Tuning an antibody against a primase-helicase zinc-binding domain

The target is a primase-helicase zinc-binding domain-containing protein from Enterobacteriaceae.

Target sequence: MANFFTELNNYIKQNPIDYMDDFGIEILENQSQPCPICGGEDRFNWRSTGEHANTGHCRNGDGHDGRNELQPLYIITKKTGLLLKDIGARIGFNKSDKWCNPNHIYMRSTPKKSMKF

Starting antibody Fv, numbered sequentially along each chain: VH: QVQLVQSGAEVKETGESLNISCKVSGNSITSNWISWVRQMPGNGLEWMGRIHARFSLINYRPSFQGHVTISADKSTSTAYLQWRSLKASDTAMYYCARFGPEVTPDSYKDLGFDIWGQGTMVTVSS VL: EIVMTQSPLTLPVTPGAPASISCRSSQSLEYSEDDYDLDWYLQKPGQSPQLLIYLASNRASGVPDRFSGSGSGTDFTLKISRVEAEDVGVYYCMQSDGEYDFGQGTRLEIK

Backbone model:
């Protein structure tokens, strides 16, 4: 059984550039750029194809708990500090009945995904 | 390390305004949900509301909405809890706390209030 | 609002003995399969609260393994396998599924 993070990360990977843009994270598919997490000028590249498709690569693993390959949900979480429930609610990820709970604070206060940060 | 440092104790009179602060150091306030928690004398903990400064999201417990104002200043990395007119029943200890995700390459969980300020005692006399 | 009810409210314990604190919520705290929005906090005398357990059963960083959390649905338990003097304080459960409701607290005392 996949955990909540894995399922949410896979959901994001269906449209990773658009979902990351919804959280204010701009990915430049065809060029090196500053790492969304650790900065720099050109140490980060997005991978759209191949074995590592739909992940980022940053040359500075020290800035990301020893990992150079960065999952899109990891990037969003590290950059924004939003809770996983916040991220799921914003992009319409429906994994449990709680996502439809009208009293859940995230459903009442979190902007819809059509709204950019 | 991320720390939350609160402003000092306050002794006020009924009807006065008050603004207490919570400075986030070690990380930017824009990377955290910051909550305010009240503890009235001899009583337990009571969540008042929270703010996420990056996205300008503010949520209040309904019983506190309209009675206090939560805000943040991104340039100073500081969250605020404000009263326009204090009441004697506002006498309490006030904590700020971070509700943060725990994120490692192998573990991504919504952690809870893992970092707390030292508290600000507010005493309101009539 | 979810009402969080703790028992007992006061728990005198001999050092070295086990302790058990119950927390019951007015609604299910199941967030997703096997994930429960329930935290435990300890407030030692004169200190800020500190996180002990999150998502019902996960120990926060630096929390000794004598602390464990369990439960599901609406019934949750915090256990301390061997109480030490430094464990004195007030223990709070909290539902973490939104408007963060705390239990009324359990005062653990050495006797």
């Amino acid at each position: 059984m996949a955990n909540f993070f894995t399922e949410l990360n896979n959901y994001i990977k269906q449209n990773p550039i658009d979902y990351m843009d919804d959280f204010g994270i701009e990915i430049l598919e065809n060029q090196s750029q500053p790492c969304p997490i650790c900065g720099g000028e050109d140490r980060f590249n997005w991978r759209s194809t191949g074995e590592h498709a739909n992940t980022g690569h940053c040359r500075n693993g020290d800035g990301h708990d020893g990992r150079n390959e960065l999952q899109p949900l990891y990037i969003i979480t590290k950059k924004t500090g939003l809770l996983l429930k916040d991220i799921g609610a914003r992009i319409g990820f429906n994994k449990s009945d709680k996502w439809c709970n009208p009293n859940h604070i995230y459903m009442r206060s979190t902007p819809k995904k059509s709204m950019k940060f | 390390q991320v720390q939350l440092v609160q402003s000092g104790a306050e002794v006020k009179e009924t009807g006065e305004s008050l603004n207490i602060s919570c400075k986030v150091s070690g990380n930017s306030i824009t990377s955290n949900w910051i909550s305010w928690v009240r503890q009235m004398p001899g009583n337990g903990l009571e969540w008042m509301g929270r703010i996420h400064a990056r996205f300008s999201l503010i949520n209040y417990r309904p019983s506190f909405q309209g009675h206090v104002t939560i805000s943040a200043d991104k340039s100073t990395s500081t969250a605020y809890l404000q009263w326009r007119s204090l009441k004697a029943s506002d006498t309490a200890m006030y904590y700020c706390a971070r509700f943060g995700p725990e994120v490692t390459p192998d573990s991504y969980k919504d952690l809870g209030f893992d970092i707390w300020g030292q508290g600000t005692m507010v005493t309101v006399s009539s | 609002e979810i009402v969080m009810t703790q028992s007992p409210l006061t728990l005198p314990v001999t050092p070295g003995a086990p302790a058990s604190i119950s927390c019951r919520s007015s609604q299910s705290l199941e967030y997703s399969e096997d994930d429960y929005d329930l935290d435990w906090y300890l407030q030692k005398p004169g200190q800020s609260p500190q996180l002990l357990i999150y998502l019902a059963s996960n120990r926060a960083s630096g929390v000794p393994d004598r602390f464990s959390g369990s439960g599901s649905g609406t019934d949750f338990t915090l256990k301390i396998s061997r109480v030490e003097a430094e464990d004195v304080g007030v223990y709070y459960c909290m539902q973490s599924d939104g408007e963060y409701d705390f239990g009324q607290g359990t005062r653990l005392e050495i006797k």

All structures and binding outcomes here are predictions from modeled complexes, not measurements.

1. Heavy-chain P105D replaces a CDR-H3 proline that rests against target D65 and R67. Compared with the starting design, the variant shows a loss of predicted affinity, so the start remains the working design. Its pose is too uncertain to reveal new contacts. Aspartate may be repelled by target D65, or the loop may miss proline's rigidity.

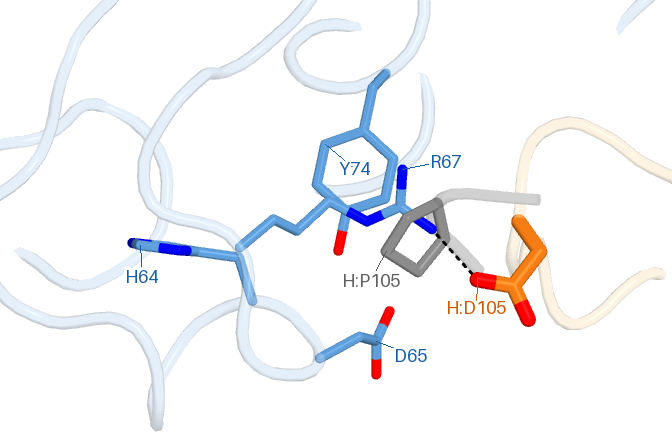
Heavy-chain P105D near target H64, D65, R67 and Y74, with the old side chain gray, the new one orange and target residues blue. These views use one predicted model apiece and draw its polar contacts as dashes; the text follows the consensus of the predictions, so the two can differ.

2. Next comes heavy-chain R54K + light-chain Y100F. The CDR-H2 arginine touches target T80 and hydrogen-bonds to the backbone of target K79, close to that lysine's positive charge. The CDR-L3 tyrosine only grazes target L83 and Y106. The variant is predicted to roughly match the working design and is set aside. The new lysine just brushes target T80, the phenylalanine finds no lasting contact, and the pose shifts, with light-chain D97 losing its hydrogen bond to target H104. The contacts don't explain why these losses cost so little.

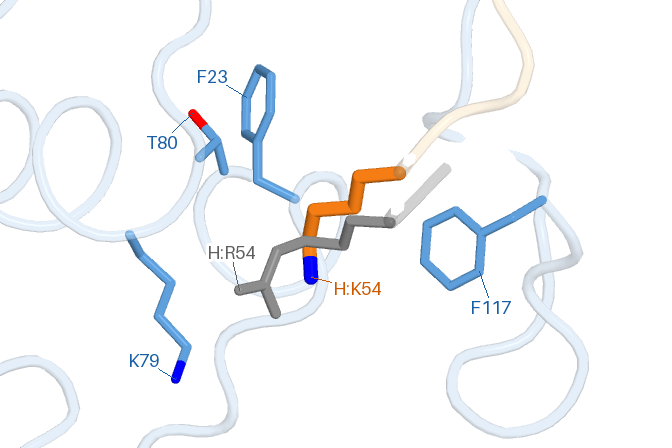
Heavy-chain R54K with target F23, K79, T80 and F117.

3. Heavy-chain W33I + D106G alters two loops. The CDR-H1 tryptophan lies against target L83 and D86 and hydrogen-bonds to the latter, while the CDR-H3 aspartate forms a salt bridge with target R67. In a word, the prediction is worse, and by a wide margin, so both mutations are dropped. No reliable pose emerges. Neither replacement can make its predecessor's polar bond, and either could be responsible.

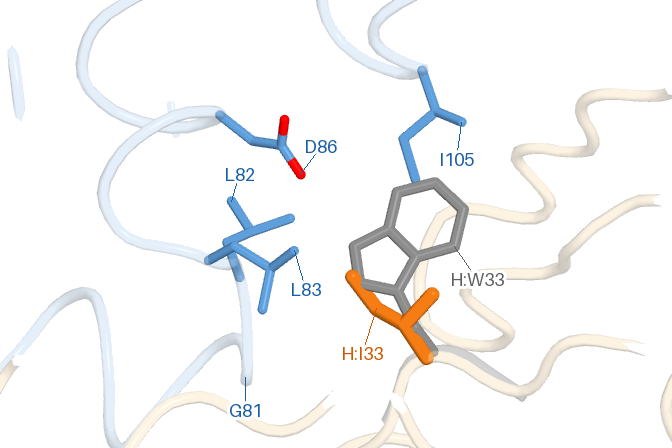
Heavy-chain W33I with target G81, L82, L83, D86 and I105.

4. Heavy-chain Y108K + light-chain D37L replaces a CDR-H3 tyrosine nestled against target F5 and Y74, and a CDR-L1 aspartate salt-bridged to target K85 and K98. Predicted affinity turns out far lower, and the working design stands. The pose is uncertain, but both swaps look mismatched: a charge faces aromatic rings, and a greasy side chain faces lysines.

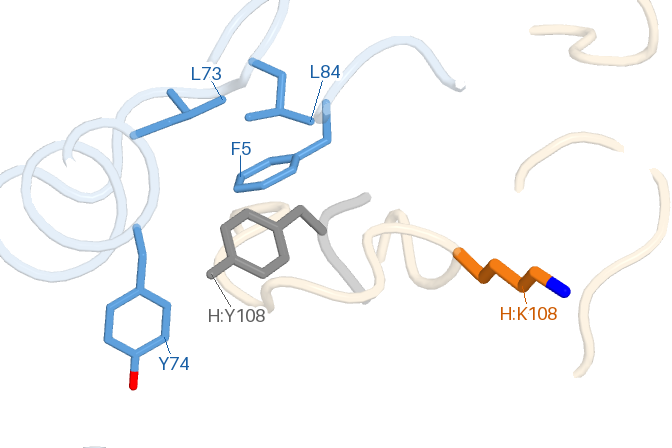
Heavy-chain Y108K laid onto the earlier design's pose, with target F5, L73, Y74 and L84.

5. Light-chain S32D changes a CDR-L1 serine that has no consistent contact with the target. Compared with the working design, this variant shows a gain in predicted affinity and takes its place. The aspartate sits against target N3 and F4 and hydrogen-bonds to the F4 backbone. These residues lie at the start of a helix, where exposed backbone NH groups probably welcome a negative charge. Elsewhere, heavy-chain S31 gains a hydrogen bond to the target K79 backbone, and heavy-chain W33 reaches target L82.

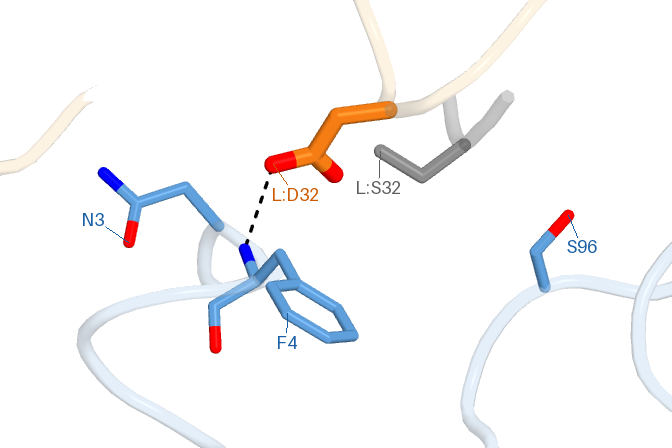
Light-chain S32D with target N3, F4 and S96.

6. In heavy-chain L57F + light-chain D97R, the outgoing CDR-H2 leucine touches target P111. The CDR-L3 aspartate forms salt bridges with target K85 and K98 and a hydrogen bond with target H104. The variant about matches the working design in predicted binding and is not kept. In a shifted pose, the phenylalanine meets target L82 and the arginine's backbone hydrogen-bonds to target N101. Light-chain D32 stops resting on target F4, and light-chain E99 loses a salt bridge to target R108. The new contacts may offset the lost ones.

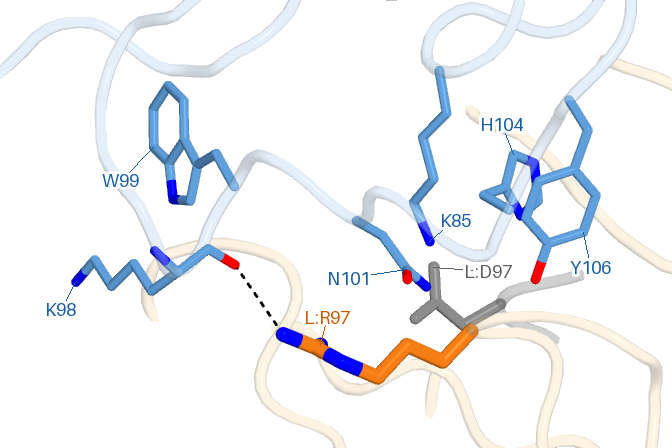
Light-chain D97R with target K85, K98, N101 and H104.

7. Heavy-chain K109E + light-chain D32S reverses the charge of a CDR-H3 lysine that skims target L84 and removes the aspartate beside target N3 and F4. The one-word summary of this prediction is worse, so light-chain D32 stays. The glutamate still only skims target L84, while the serine touches target K95 instead of the helix. The heavy-chain contacts gained in variant 5 disappear, as does the one between heavy-chain Y108 and target Y74. Undoing the earlier gain is the likely cause, though the glutamate may contribute.

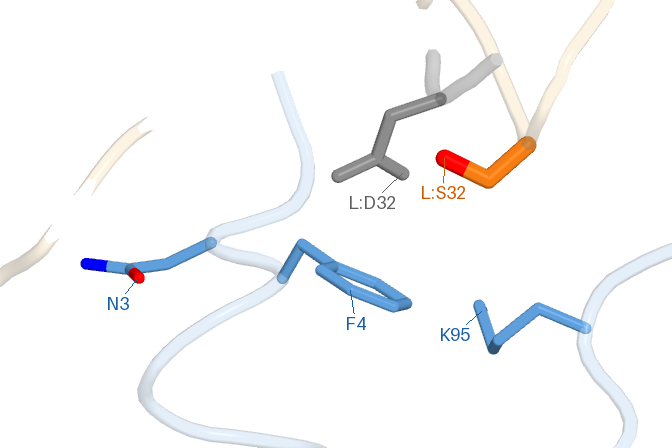
Light-chain D32S with target N3, F4 and K95.

8. Heavy-chain F55P + Y108R replaces the CDR-H2 phenylalanine lying among target F23, T80, L82 and F117, along with the tyrosine against target F5 and Y74. Computed affinity turns out much lower, and neither mutation is kept. There is no dependable pose to inspect. Both variants with a positive charge at heavy-chain 108 fare badly, suggesting that this patch prefers a ring, although each carries a second mutation.

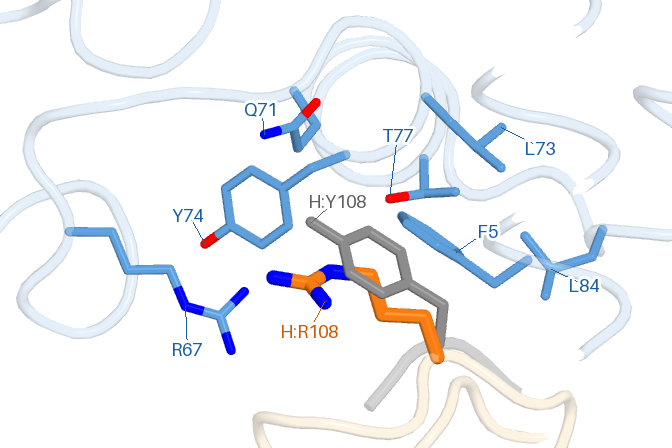
Heavy-chain Y108R with target F5, R67, Y74, T77 and L84.

9. Heavy-chain R54G + light-chain Y31F changes the arginine beside target K79 and T80, and a CDR-L1 tyrosine touching target F4 and K85. Relative to the working design, the variant gains predicted affinity, and both mutations carry forward. The glycine only brushes target K116 and F117, while the phenylalanine keeps the tyrosine's contacts and adds target W99. Unlike the lysine in variant 2, glycine removes the positive charge near target K79. Reduced repulsion, a better hydrophobic fit for the ring, or both could explain the gain.

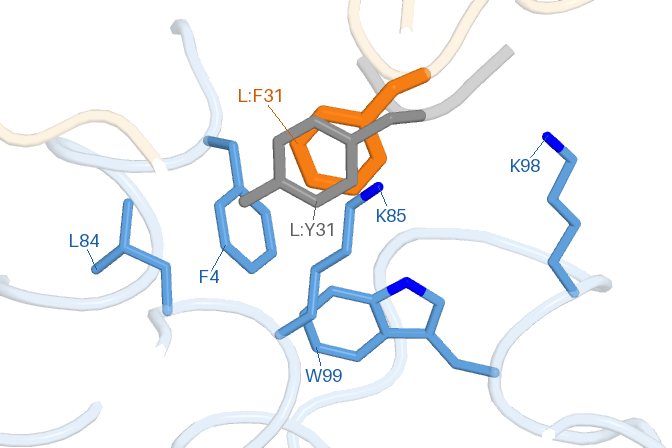
Light-chain Y31F with target F4, L84, K85, K98 and W99.

10. Heavy-chain T30S + light-chain S28A trims a CDR-H1 threonine that grazes target T80 and F117, and a CDR-L1 serine with no persistent target contact. The variant is predicted to bind about as well as the working design, which stays unchanged. The new serine still grazes target T80 and the alanine remains unengaged, so both positions appear peripheral.

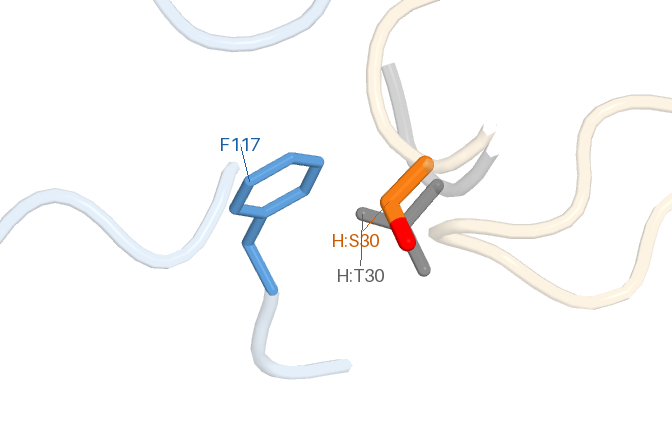
Heavy-chain T30S with target F117.

11. Heavy-chain F55L changes only the ring among target F23, T80, L82 and F117. Summed up in a word, predicted binding is worse, and the phenylalanine stays. Leucine retains only target L82. Heavy-chain R50 also loses contact with target I105, and heavy-chain D110 loses its hydrogen bond to the target K85 backbone. Spanning this patch seems to take a large ring, which also fits the proline result in variant 8.

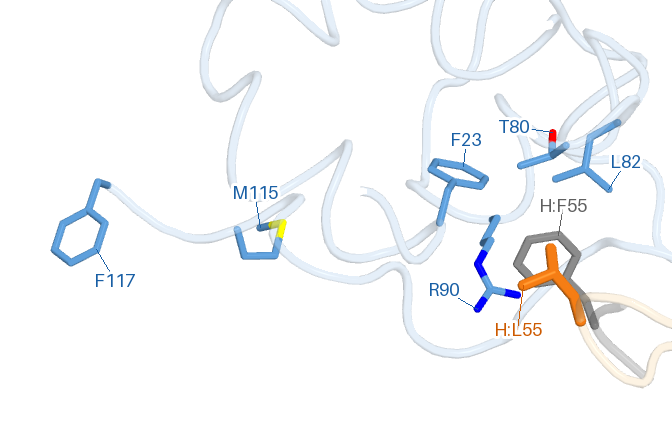
Heavy-chain F55L with target F23, T80, L82 and F117.

12. Heavy-chain S31K replaces the CDR-H1 serine that hydrogen-bonds to the target K79 backbone. Modeled affinity turns out essentially unchanged, and the working design keeps its serine. The lysine gives up that bond and lightly brushes target K78 through G81. The bond may be worth little, and a flexible lysine can perhaps hold its charge away from the target's lysines.

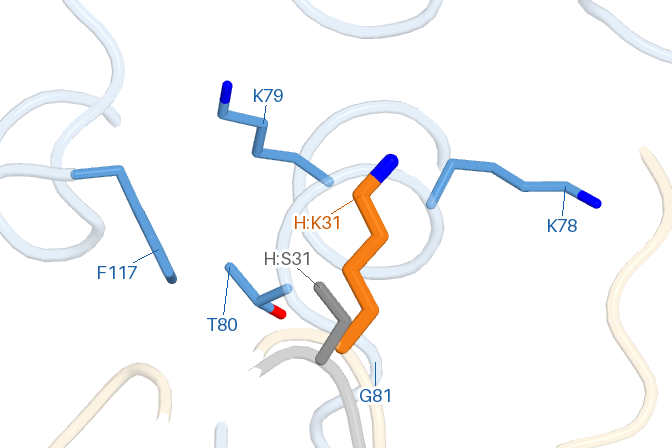
Heavy-chain S31K with target K78, K79, T80 and G81.

13. Heavy-chain H52F + light-chain G98E swaps a CDR-H2 histidine that touches target L82 and hydrogen-bonds to the target T80 backbone, plus a CDR-L3 glycine that skims target I105 and Y106. Against the working design, the variant shows a loss of predicted affinity and is dropped. The phenylalanine contacts target G81 and L82 without the hydrogen bond, and the glutamate just reaches target H104 and I105. Heavy-chain S31 and W33 lose their contacts with target K79 and L82, respectively. The missing histidine bond is a plausible cause, but neither mutation is tested alone.

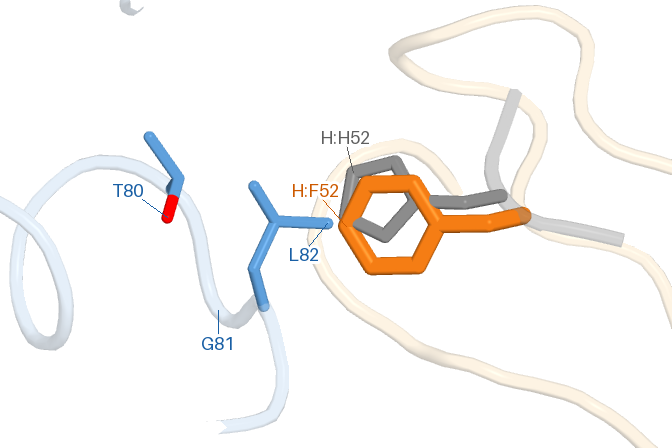
Heavy-chain H52F with target T80, G81 and L82.

14. Heavy-chain W33Y + D110E changes the tryptophan that covers target L82, L83 and D86 and hydrogen-bonds to D86. It also lengthens a CDR-H3 aspartate that touches target L83 and L84 and bonds to the backbone of target L84 and K85. The variant is predicted to outbind the working design and replaces it. The tyrosine preserves the tryptophan's contacts and adds a hydrogen bond to the target L83 backbone, while the glutamate keeps only the L83 contact. Heavy-chain P101 and P105 gain contacts with target L83 and H64, respectively. The new bond and closer loop packing may outweigh the lost bonds, though the credit can't be divided between the mutations.

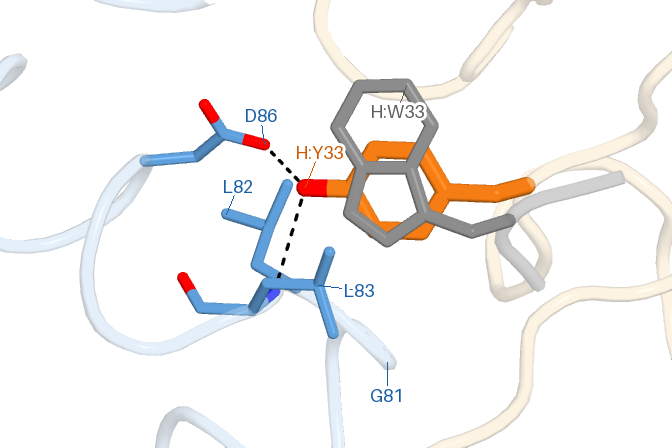
Heavy-chain W33Y with target G81, L82, L83 and D86.

The best design is variant 14, which carries heavy-chain W33Y + R54G + D110E and light-chain Y31F + S32D. It is predicted to bind far better than the start, with a confidently modeled interface.

Final sequence: VH: QVQLVQSGAEVKETGESLNISCKVSGNSITSNYISWVRQMPGNGLEWMGRIHAGFSLINYRPSFQGHVTISADKSTSTAYLQWRSLKASDTAMYYCARFGPEVTPDSYKELGFDIWGQGTMVTVSS VL: EIVMTQSPLTLPVTPGAPASISCRSSQSLEFDEDDYDLDWYLQKPGQSPQLLIYLASNRASGVPDRFSGSGSGTDFTLKISRVEAEDVGVYYCMQSDGEYDFGQGTRLEIK

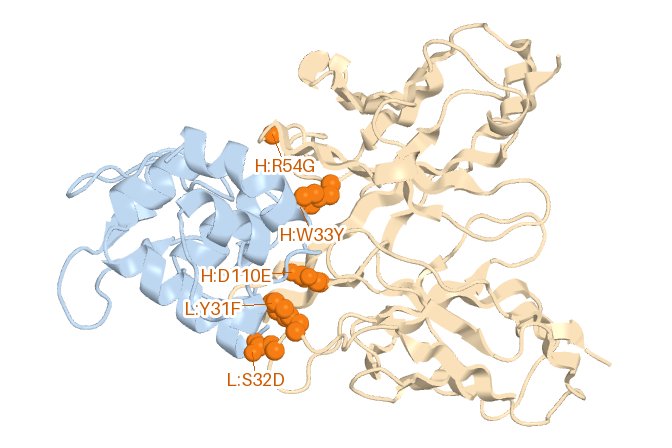
The final complex, with the target pale blue, the binder pale orange and side chains that differ from the start as orange spheres.

So what does this target want? The predictions favor aromatic rings on its hydrophobic patches: heavy-chain F55 against target F23, T80 and L82, heavy-chain Y108 against target F5 and L84, and light-chain F31 against target F4 and W99. Along target T80 to D86, they favor rings that can also hydrogen-bond, as heavy-chain Y33 and H52 do.

They also favor well-placed acids: light-chain D32 at the helix start around target N3 and F4, heavy-chain D106 opposite target R67, and probably light-chain D37 near the target's lysines. In CDR-H3, proline suits position 105, and glutamate at 110 does well alongside heavy-chain Y33.

The predictions argue against shrinking heavy-chain F55, putting aspartate at heavy-chain 105 or giving up light-chain D32, each supported by a single-mutation comparison. More tentatively, since the evidence comes from paired mutations, they discourage positive charge at heavy-chain 54 and 108, and purely nonpolar side chains at heavy-chain 33 and 52.